The target is the large ribosomal subunit protein uL23 from Bilateria.

Target sequence: MDKCSNDSRIKDGMLDHYAIIKFPLTTVSAMKEIEDNNTLVFIVDVKANKHQIKQAVKKLYDIDVAKGNTLIRPDGEKKAYVRLAPDYDALDVANKIGII

Starting binder sequence: GMSEKEIEQAVEESFDRIARRLYEFHEKYVRGPGSLADLLKDYAEIQQMLADLKALIAKVKDPETKGMFQRALALNQNLLQRLYDAGIALRNQ

Predicted complex (target, then binder):
Amino acid sequence: MDKCSNDSRIKDGMLDHYAIIKFPLTTVSAMKEIEDNNTLVFIVDVKANKHQIKQAVKKLYDIDVAKGNTLIRPDGEKKAYVRLAPDYDALDVANKIGII
Amino acid sequence: GMSEKEIEQAVEESFDRIARRLYEFHEKYVRGPGSLADLLKDYAEIQQMLADLKALIAKVKDPETKGMFQRALALNQNLLQRLYDAGIALRNQ
């Protein structure tokens, strides 16, 4: 219960898992990351750091994350490249990802 | 027509537009209070974009590239359906 917030006392400015991971990206380049690098790509809160993103993905999708990298695009979006642990298949997880 | 590279670029641009629309759909109807009427309109519009993209992918000649695009299309179709189902479920409560 500690970091996985479902408590009404959690303030606005705190990053919960739903606020950090905004949406899975399903572009061609994101699909290539899934297939080539076992990596999911998300649009994330621009203020979230790599550790927060890895924890959010782990908690939201119940998966282990090996590595998380971020990129801020010129349009101001922050993309997170989340490489899954070897025992998870990013394509299988992507097929199961629905509403965050 | 279009050269193979122009077709692939058009496919990629269409996926980018659809990804943005799916994000907006999520924000409006799953995380937000958008109306059922607007939800149904946006759903139909995104379905049409997916249908147009499917037709564009059919023009891709390289089997490996085409297969990858078809898998990406299926992921987008599945995501739209899950967003729609959630949006409808929230409005039926």
């Amino acid at each position: 219960m500690d970091k996985c917030s479902n408590d009404s006392r959690i303030k606005d400015g705190m990053l919960d898992h739903y606020a950090i991971i905004k949406f899975p990206l399903t572009t061609v380049s994101a699909m290539k990351e899934i297939e080539d690098n076992n990596t999911l790509v998300f649009i994330v809160d621009v203020k979230a750091n790599k550790h927060q993103i890895k924890q959010a993905v782990k908690k939201l999708y119940d998966i282990d994350v090996a590595k998380g990298n971020t990129l801020i695009r010129p349009d101001g979006e922050k993309k997170a490249y989340v490489r899954l642990a070897p025992d998870y298949d990013a394509l299988d997880v992507a097929n199961k990802i629905g509403i965050i | 027509g279009m050269s193979e590279k122009e077709i692939e670029q058009a496919v990629e641009e269409s996926f980018d537009r659809i990804a943005r629309r799916l994000y907006e759909f999520h924000e409006k109807y799953v995380r937000g209070p958008g109306s059922l009427a607007d939800l149904l309109k946006d759903y139909a519009e995104i379905q049409q974009m997916l249908a147009d993209l499917k037709a564009l992918i059919a023009k891709v000649k390289d089997p490996e590239t085409k297969g990858m695009f078809q898998r990406a299309l299926a992921l987008n179709q599945n995501l739209l359906q899950r967003l729609y189902d959630a949006g409808i479920a929230l409005r039926n409560q």

Every structure described here, and every gain, loss or tie in binding, is a computational estimate rather than a measurement.

## Mutant 1: position 22

According to the prediction, changing the binder's Leu22 to Tyr gives weaker binding than the reference, which at this point is the starting design. Leu22, on helix 1, packs against the target's Phe23. With tyrosine there, the complex has no reliable modelled arrangement, perhaps because the rigid ring fits poorly where leucine sat. Leucine stays.

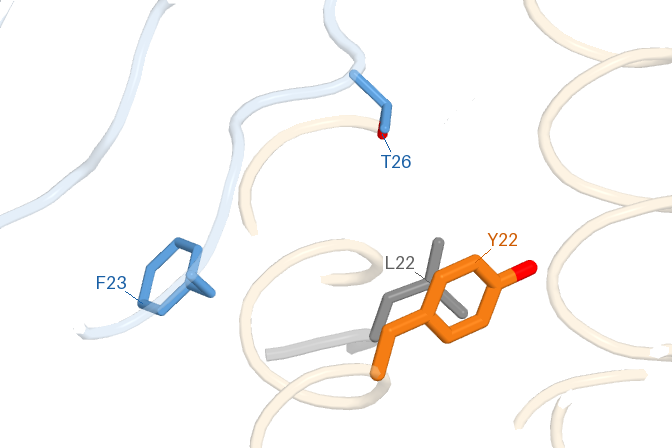
Leu22 to Tyr beside the target's Phe23 and Thr26, with the old side chain in gray, the new one in orange and target residues in blue. Here and below, any dashes link polar atoms that lie close in one sampled model; a bond that most other predictions lack is treated as absent in the text.

## Mutant 2: position 72

When Ala72 is changed to Leu, the binder's predicted affinity climbs sharply. Alanine, on helix 3, reaches only the target's Met31, whereas leucine also packs against its Thr26 and Val28. Elsewhere, the binder's Tyr23 gains contact with the target's Ile43. The larger nonpolar side chain probably fills space that a methyl group leaves empty. This mutant becomes the reference.

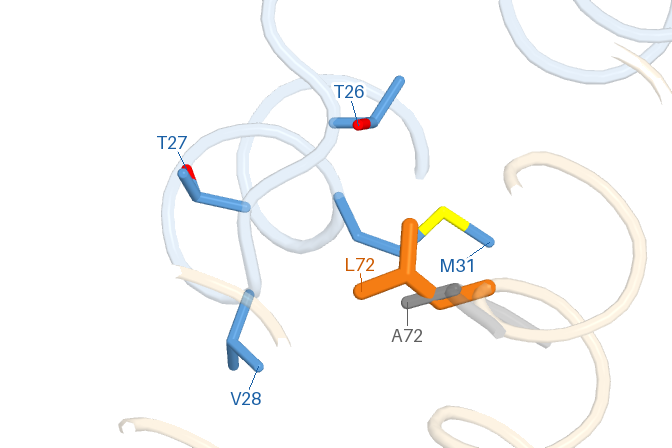
Ala72 to Leu among the target's Thr26, Thr27, Val28 and Met31.

## Mutant 3: position 22

Leu22 to Arg, set against the reference, comes out far worse in predicted binding. Leucine's packing on the target's Phe23 gives way to a complex that cannot be placed with confidence. In this sequence the new charge may find no suitable partner, though there are no dependable contacts to show it. The change is dropped.

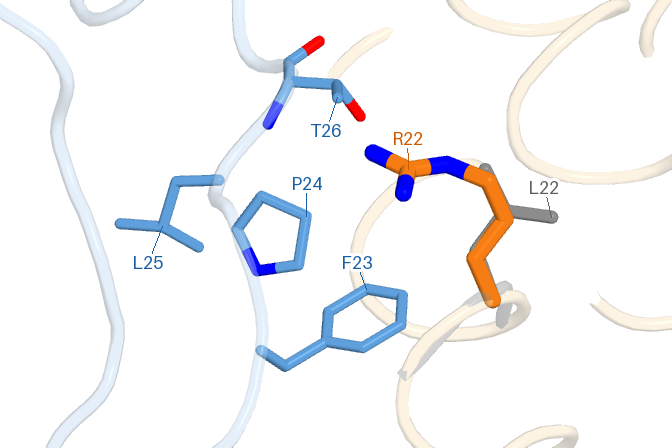
Leu22 to Arg, laid onto the earlier design's pose, near the target's Phe23, Pro24, Leu25 and Thr26.

## Mutant 4: position 19

With Ala19 changed to Asn, computed affinity rises relative to the reference. Alanine, on helix 1, only grazes the target. Asparagine packs against the target's Leu25 and Thr27 and hydrogen bonds to its Thr26 and the backbone of its Pro24. Loops often leave backbone groups exposed, and an amide, which both donates and accepts hydrogen bonds, seems well suited to this one. The mutant is the new reference.

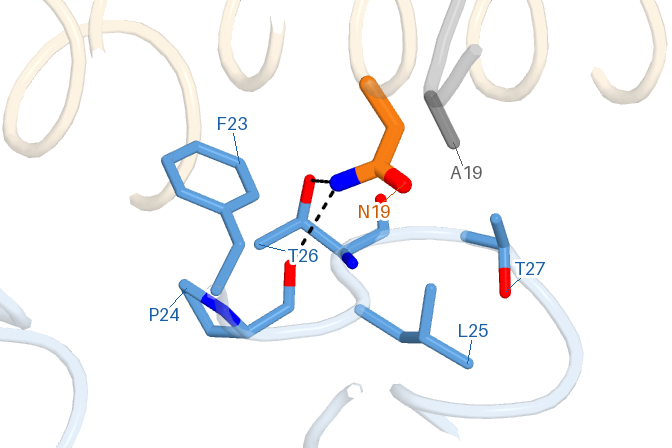
Ala19 to Asn alongside target residues Phe23 to Thr27.

## Mutant 5: positions 69, 74, 79 and 82

This mutant combines Phe69 to His, Ala74 to Gly, Leu79 to Met and Arg82 to Asn, and it is predicted to bind more loosely than the reference. His69 keeps the contact with the target's Val28, and Met79 extends from the target's Phe23 to its Pro24 and Thr26. Asn82, however, merely brushes the target's Gly98, where arginine packed against Lys96 and Gly98 and bonded to the Lys96 backbone.

Position 74 makes no lasting contact either way, but glycine tends to destabilize helices. That or the shorter reach at 82 could be responsible, and neither is tested alone. None of the changes is kept.

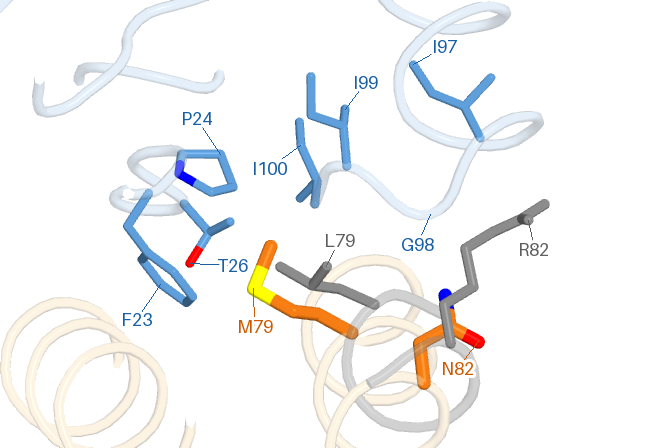
Leu79 to Met and Arg82 to Asn, with the target's Phe23, Pro24, Thr26 and Ile97 to Ile100.

## Mutant 6: positions 7, 20, 22 and 23

According to the prediction, a binder carrying Ile7 to Val, Arg20 to Asp, Leu22 to Arg and Tyr23 to Arg binds better than the reference. Positions 7 and 20 have no persistent target contact before or after. Arg22 keeps leucine's packing on the target's Phe23 and adds a hydrogen bond to its Pro24 backbone. Arg23 also packs on that ring, and trades tyrosine's contact with the target's Ile43 for a salt bridge to its Glu77, despite lying near its positively charged Arg73.

The binder's Asn19 now bonds to the target's Thr26 backbone, giving up its earlier hydrogen bonds and its contact with Leu25. The binder's Asn78 gains a bond to the target's Asn95 backbone.

Notice that Arg22 fared badly in mutant 3, so its effect appears to depend on its neighbors, which now include Asn19, Asp20 and Arg23. No single change can take the credit, and all four pass into the new reference.

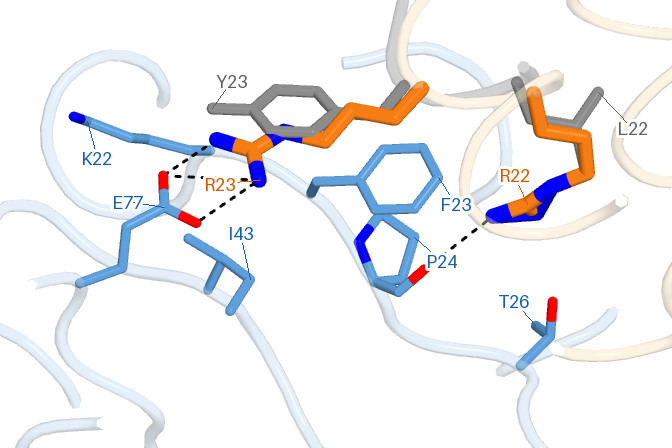
Tyr23 to Arg and Leu22 to Arg, with the target's Lys22, Phe23, Pro24, Thr26, Ile43 and Glu77.

## Mutant 7: positions 16, 23, 71 and 82

When Asp16 to Thr, Arg23 to Tyr, Arg71 to Tyr and Arg82 to Phe are made together, predicted affinity falls steeply. In the reference, Asp16 only skims the target's Thr27, but Arg23 and Arg71 form salt bridges with its Glu77 and Glu35, and Arg82 bonds to the backbone of its Asn95 and Lys96. The mutant finds no convincing binding position, plausibly because uncharged rings cannot replace those interactions. The reference stands.

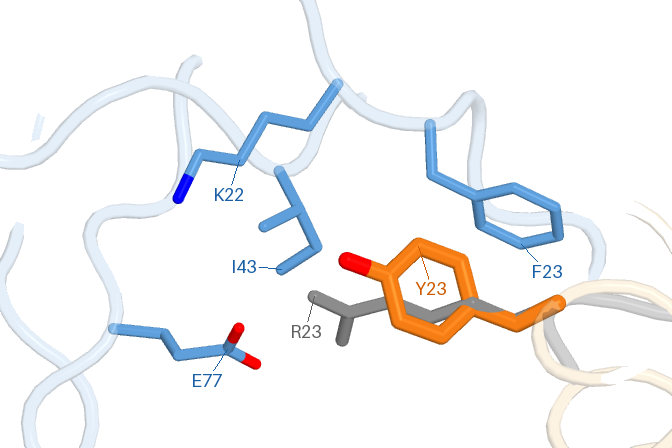
Arg23 to Tyr, laid onto the earlier design's pose, near the target's Lys22, Phe23, Ile43 and Glu77.

## Mutant 8: position 72

Leu72 to Phe ranks far below the reference in predicted binding. The ring keeps contact with the target's Met31 and reaches its Glu35, but leaves Thr26 and Val28. The binder's Met68 and Leu75 also lose their respective contacts with the target's Val28 and Thr26. Taken with mutant 2, this suggests a site that alanine underfills and phenylalanine is too bulky or flat to fit. Leucine is retained.

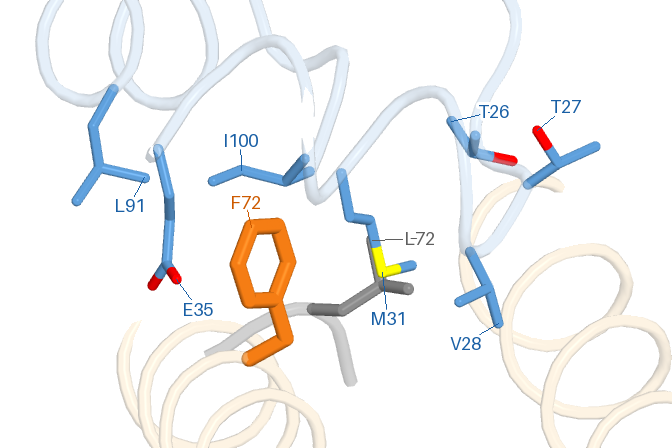
Leu72 to Phe, with target residues including Thr26, Val28, Met31 and Glu35.

## Mutant 9: position 75

With Leu75 changed to Met on helix 3, modelled affinity decreases. Both side chains pack on the target's Thr26 and Ala94, but methionine reaches its Met31 and Ile34 in place of Asn95. The binder's Asn78 and Arg82 each lose a hydrogen bond to the target's Asn95. Branched leucine may hold the helix in a better position for these bonds, so the new packing is apparently a poor trade. Leu75 stays.

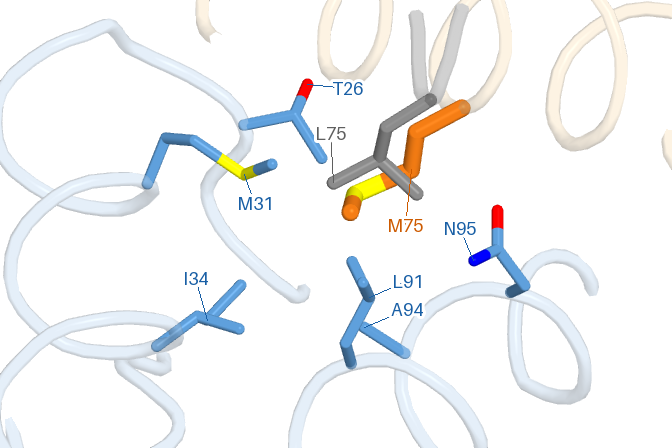
Leu75 to Met among the target's Thr26, Met31, Ile34, Leu91, Ala94 and Asn95.

## Mutant 10: positions 23, 71, 75 and 76

Here the changes are Arg23 to His, Arg71 to Ala, Leu75 to Phe and Asn76 to Glu, and the result is expected to bind far more loosely than the reference. No trustworthy complex emerges. The changes remove the arginines that pair with the target's Glu77 and Glu35, enlarge a packed leucine, and replace the amide that bonds to the target's Thr26. Any of these could contribute, and all are discarded.

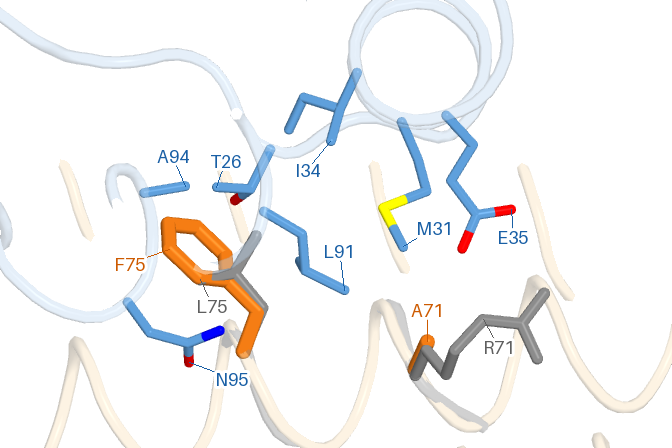
Leu75 to Phe and Arg71 to Ala, laid onto the earlier design's pose, with target residues including Thr26, Glu35, Ala94 and Asn95.

## Mutant 11: position 19

According to the prediction, the Asn19 to Ser mutant binds worse than the reference. Asparagine bonds to the target's Thr26 backbone and packs on its Thr27, while serine makes only glancing contacts. The binder's Asn76 loses its own bond to that backbone too. Serine is polar but, like alanine, probably too short to engage the loop. Asn19 remains.

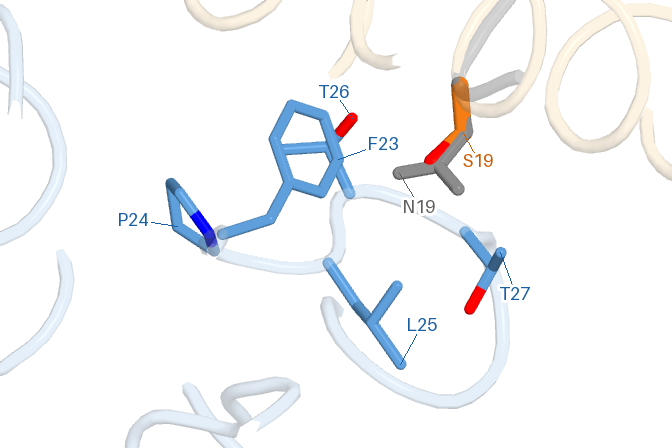
Asn19 to Ser alongside target residues Phe23 to Thr27.

## Mutant 12: position 31

When the binder's Arg31 is changed to Leu, predicted affinity is roughly preserved. Arginine, in a binder loop, hydrogen bonds to the backbone of the target's Lys22, whereas leucine only brushes the target's Ile100. That bond evidently adds little, perhaps because water competes for it. The reference is unchanged.

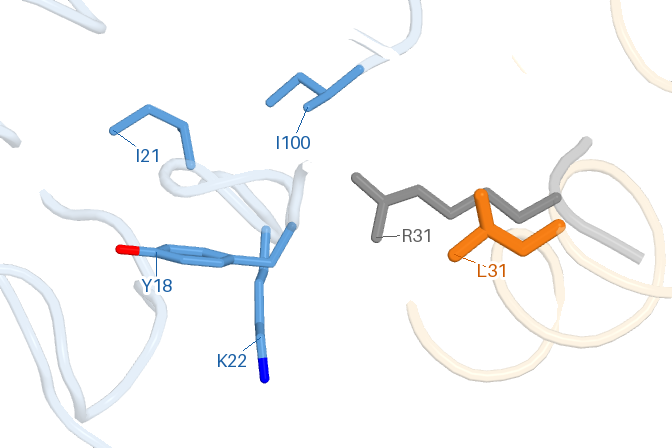
Arg31 to Leu near the target's Tyr18, Ile21, Lys22 and Ile100.

## Mutant 13: positions 31, 74, 75 and 79

Arg31 to Leu, Ala74 to Met, Leu75 to Lys and Leu79 to Ser together come out far worse than the reference in predicted binding. The mutant has no well-defined placement on the target. Leu31 was about neutral alone, and Ala74 and Leu79 touch the target only lightly. Suspicion therefore falls on Lys75, which brings a charge to where leucine packs on the target's Thr26, Ala94 and Asn95, but it is not tested separately. Nothing is carried forward.

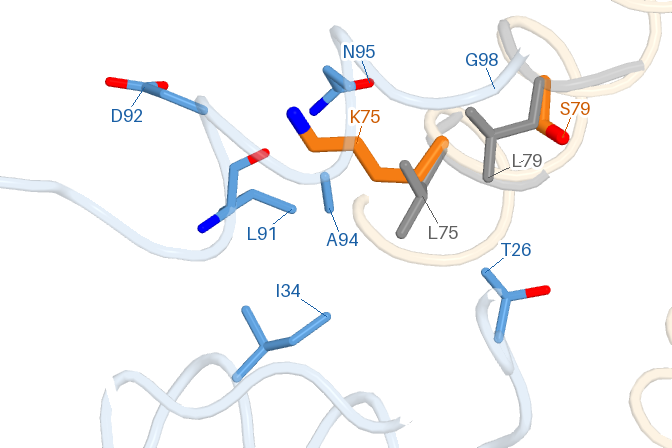
Leu75 to Lys and Leu79 to Ser, laid onto the earlier design's pose, with target residues including Thr26, Ala94, Asn95 and Gly98.

## Mutant 14: positions 22, 69, 72 and 76

With Arg22 to Tyr, Phe69 to His, Leu72 to Glu and Asn76 to Gln, computed affinity drops far below that of the reference. The binding geometry becomes uncertain. Glu72 would place a charge against the target's nonpolar Val28 and Met31, and the longer Gln76 may miss asparagine's bonds to its Thr26. Tyr22 also fared poorly in mutant 1. With several plausible causes, no one change can be blamed, and the reference holds.

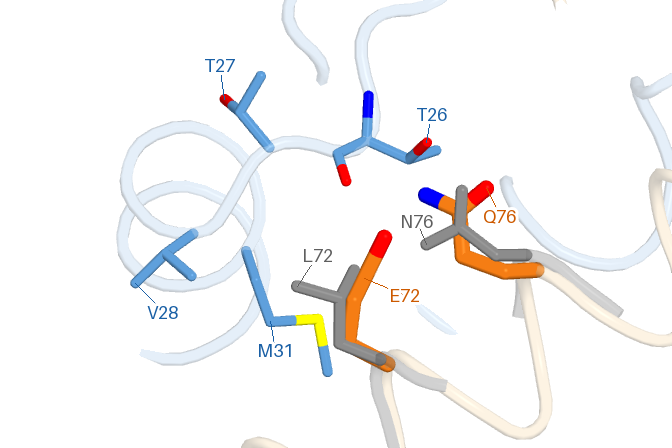
Leu72 to Glu and Asn76 to Gln, laid onto the earlier design's pose, near the target's Thr26, Thr27, Val28 and Met31.

## Mutant 15: position 68

The change here is Met68 to His, and the resulting binder is expected to be much weaker than the reference. Methionine, on helix 3, lies against the target's Val28, Met31 and Lys32. With histidine, no dependable complex is obtained. A stiff, polar ring probably cannot follow this surface as a flexible, nonpolar chain does. Met68 is kept.

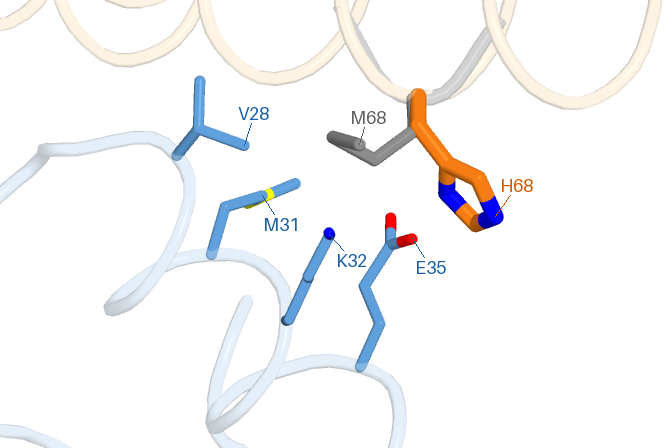
Met68 to His, laid onto the earlier design's pose, beside the target's Val28, Met31, Lys32 and Glu35.

## Mutant 16: position 31

According to the prediction, changing the binder's Arg31 to Lys makes little difference to binding. Lysine loses the backbone bond to the target's Lys22 and only grazes that residue and Ile100. Elsewhere, the binder's Arg82 gains contact with the target's Ile97, and the binder's Met68 loses the target's Val28. As with leucine, the position seems tolerant. Arginine stays.

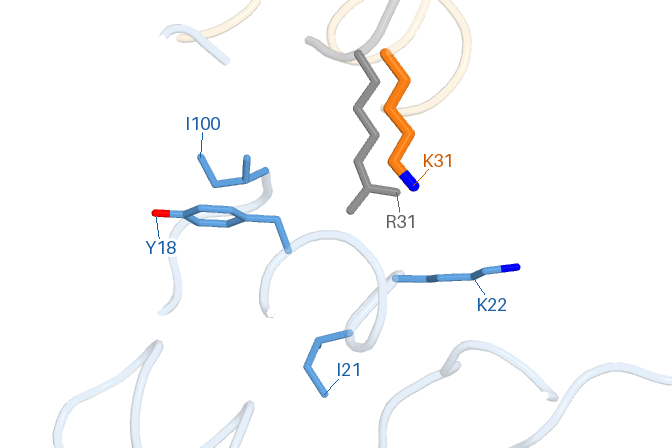
Arg31 to Lys near the target's Tyr18, Ile21, Lys22 and Ile100.

## The resulting design

The best design overall is mutant 6, which carries Ile7 to Val, Ala19 to Asn, Arg20 to Asp, Leu22 to Arg, Tyr23 to Arg and Ala72 to Leu. Its interface is modelled with confidence, and it is predicted to bind far better than the starting design.

Final binder sequence: GMSEKEVEQAVEESFDRINDRRREFHEKYVRGPGSLADLLKDYAEIQQMLADLKALIAKVKDPETKGMFQRLLALNQNLLQRLYDAGIALRNQ

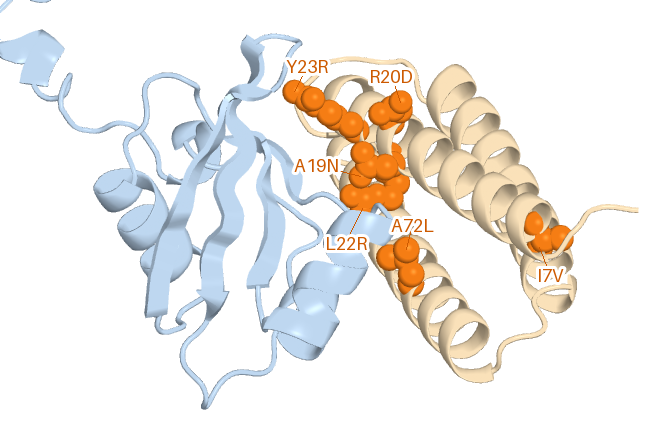
The whole final complex, with the target in pale blue, the binder in pale orange and the side chains that differ from the start as orange spheres.

## What the target asks of a binder

The predictions favor medium-sized nonpolar side chains on helix 3: Met68 and Leu72 against the target's Val28 and Met31, and Leu75 against its Thr26, Ala94 and Asn95. The binder's Glu12, Phe15 and Phe69 add packing around the target's Val28.

They also favor polar side chains long enough to reach the target's backbone. The binder's Asn19 and Asn76 bond to the target's Thr26, and its Asn78 and Arg82 to the stretch at Asn95 and Lys96. Binder arginines at 22 and 23 pack on the target's Phe23, and those at 23 and 71 pair with its Glu77 and Glu35. Of these polar residues, only Asn19 shows a predicted benefit on its own, and Arg22 is favored only with its altered neighbors. Binder position 31 accepts arginine, leucine or lysine.

The predictions argue against rings at binder positions 22, 68 and 72, methionine at 75, and very short side chains at 19 and 72. Less certainly, since the evidence comes from combined changes, they argue against charges at 72 or 75 and against removing the arginines at 23, 71 and 82.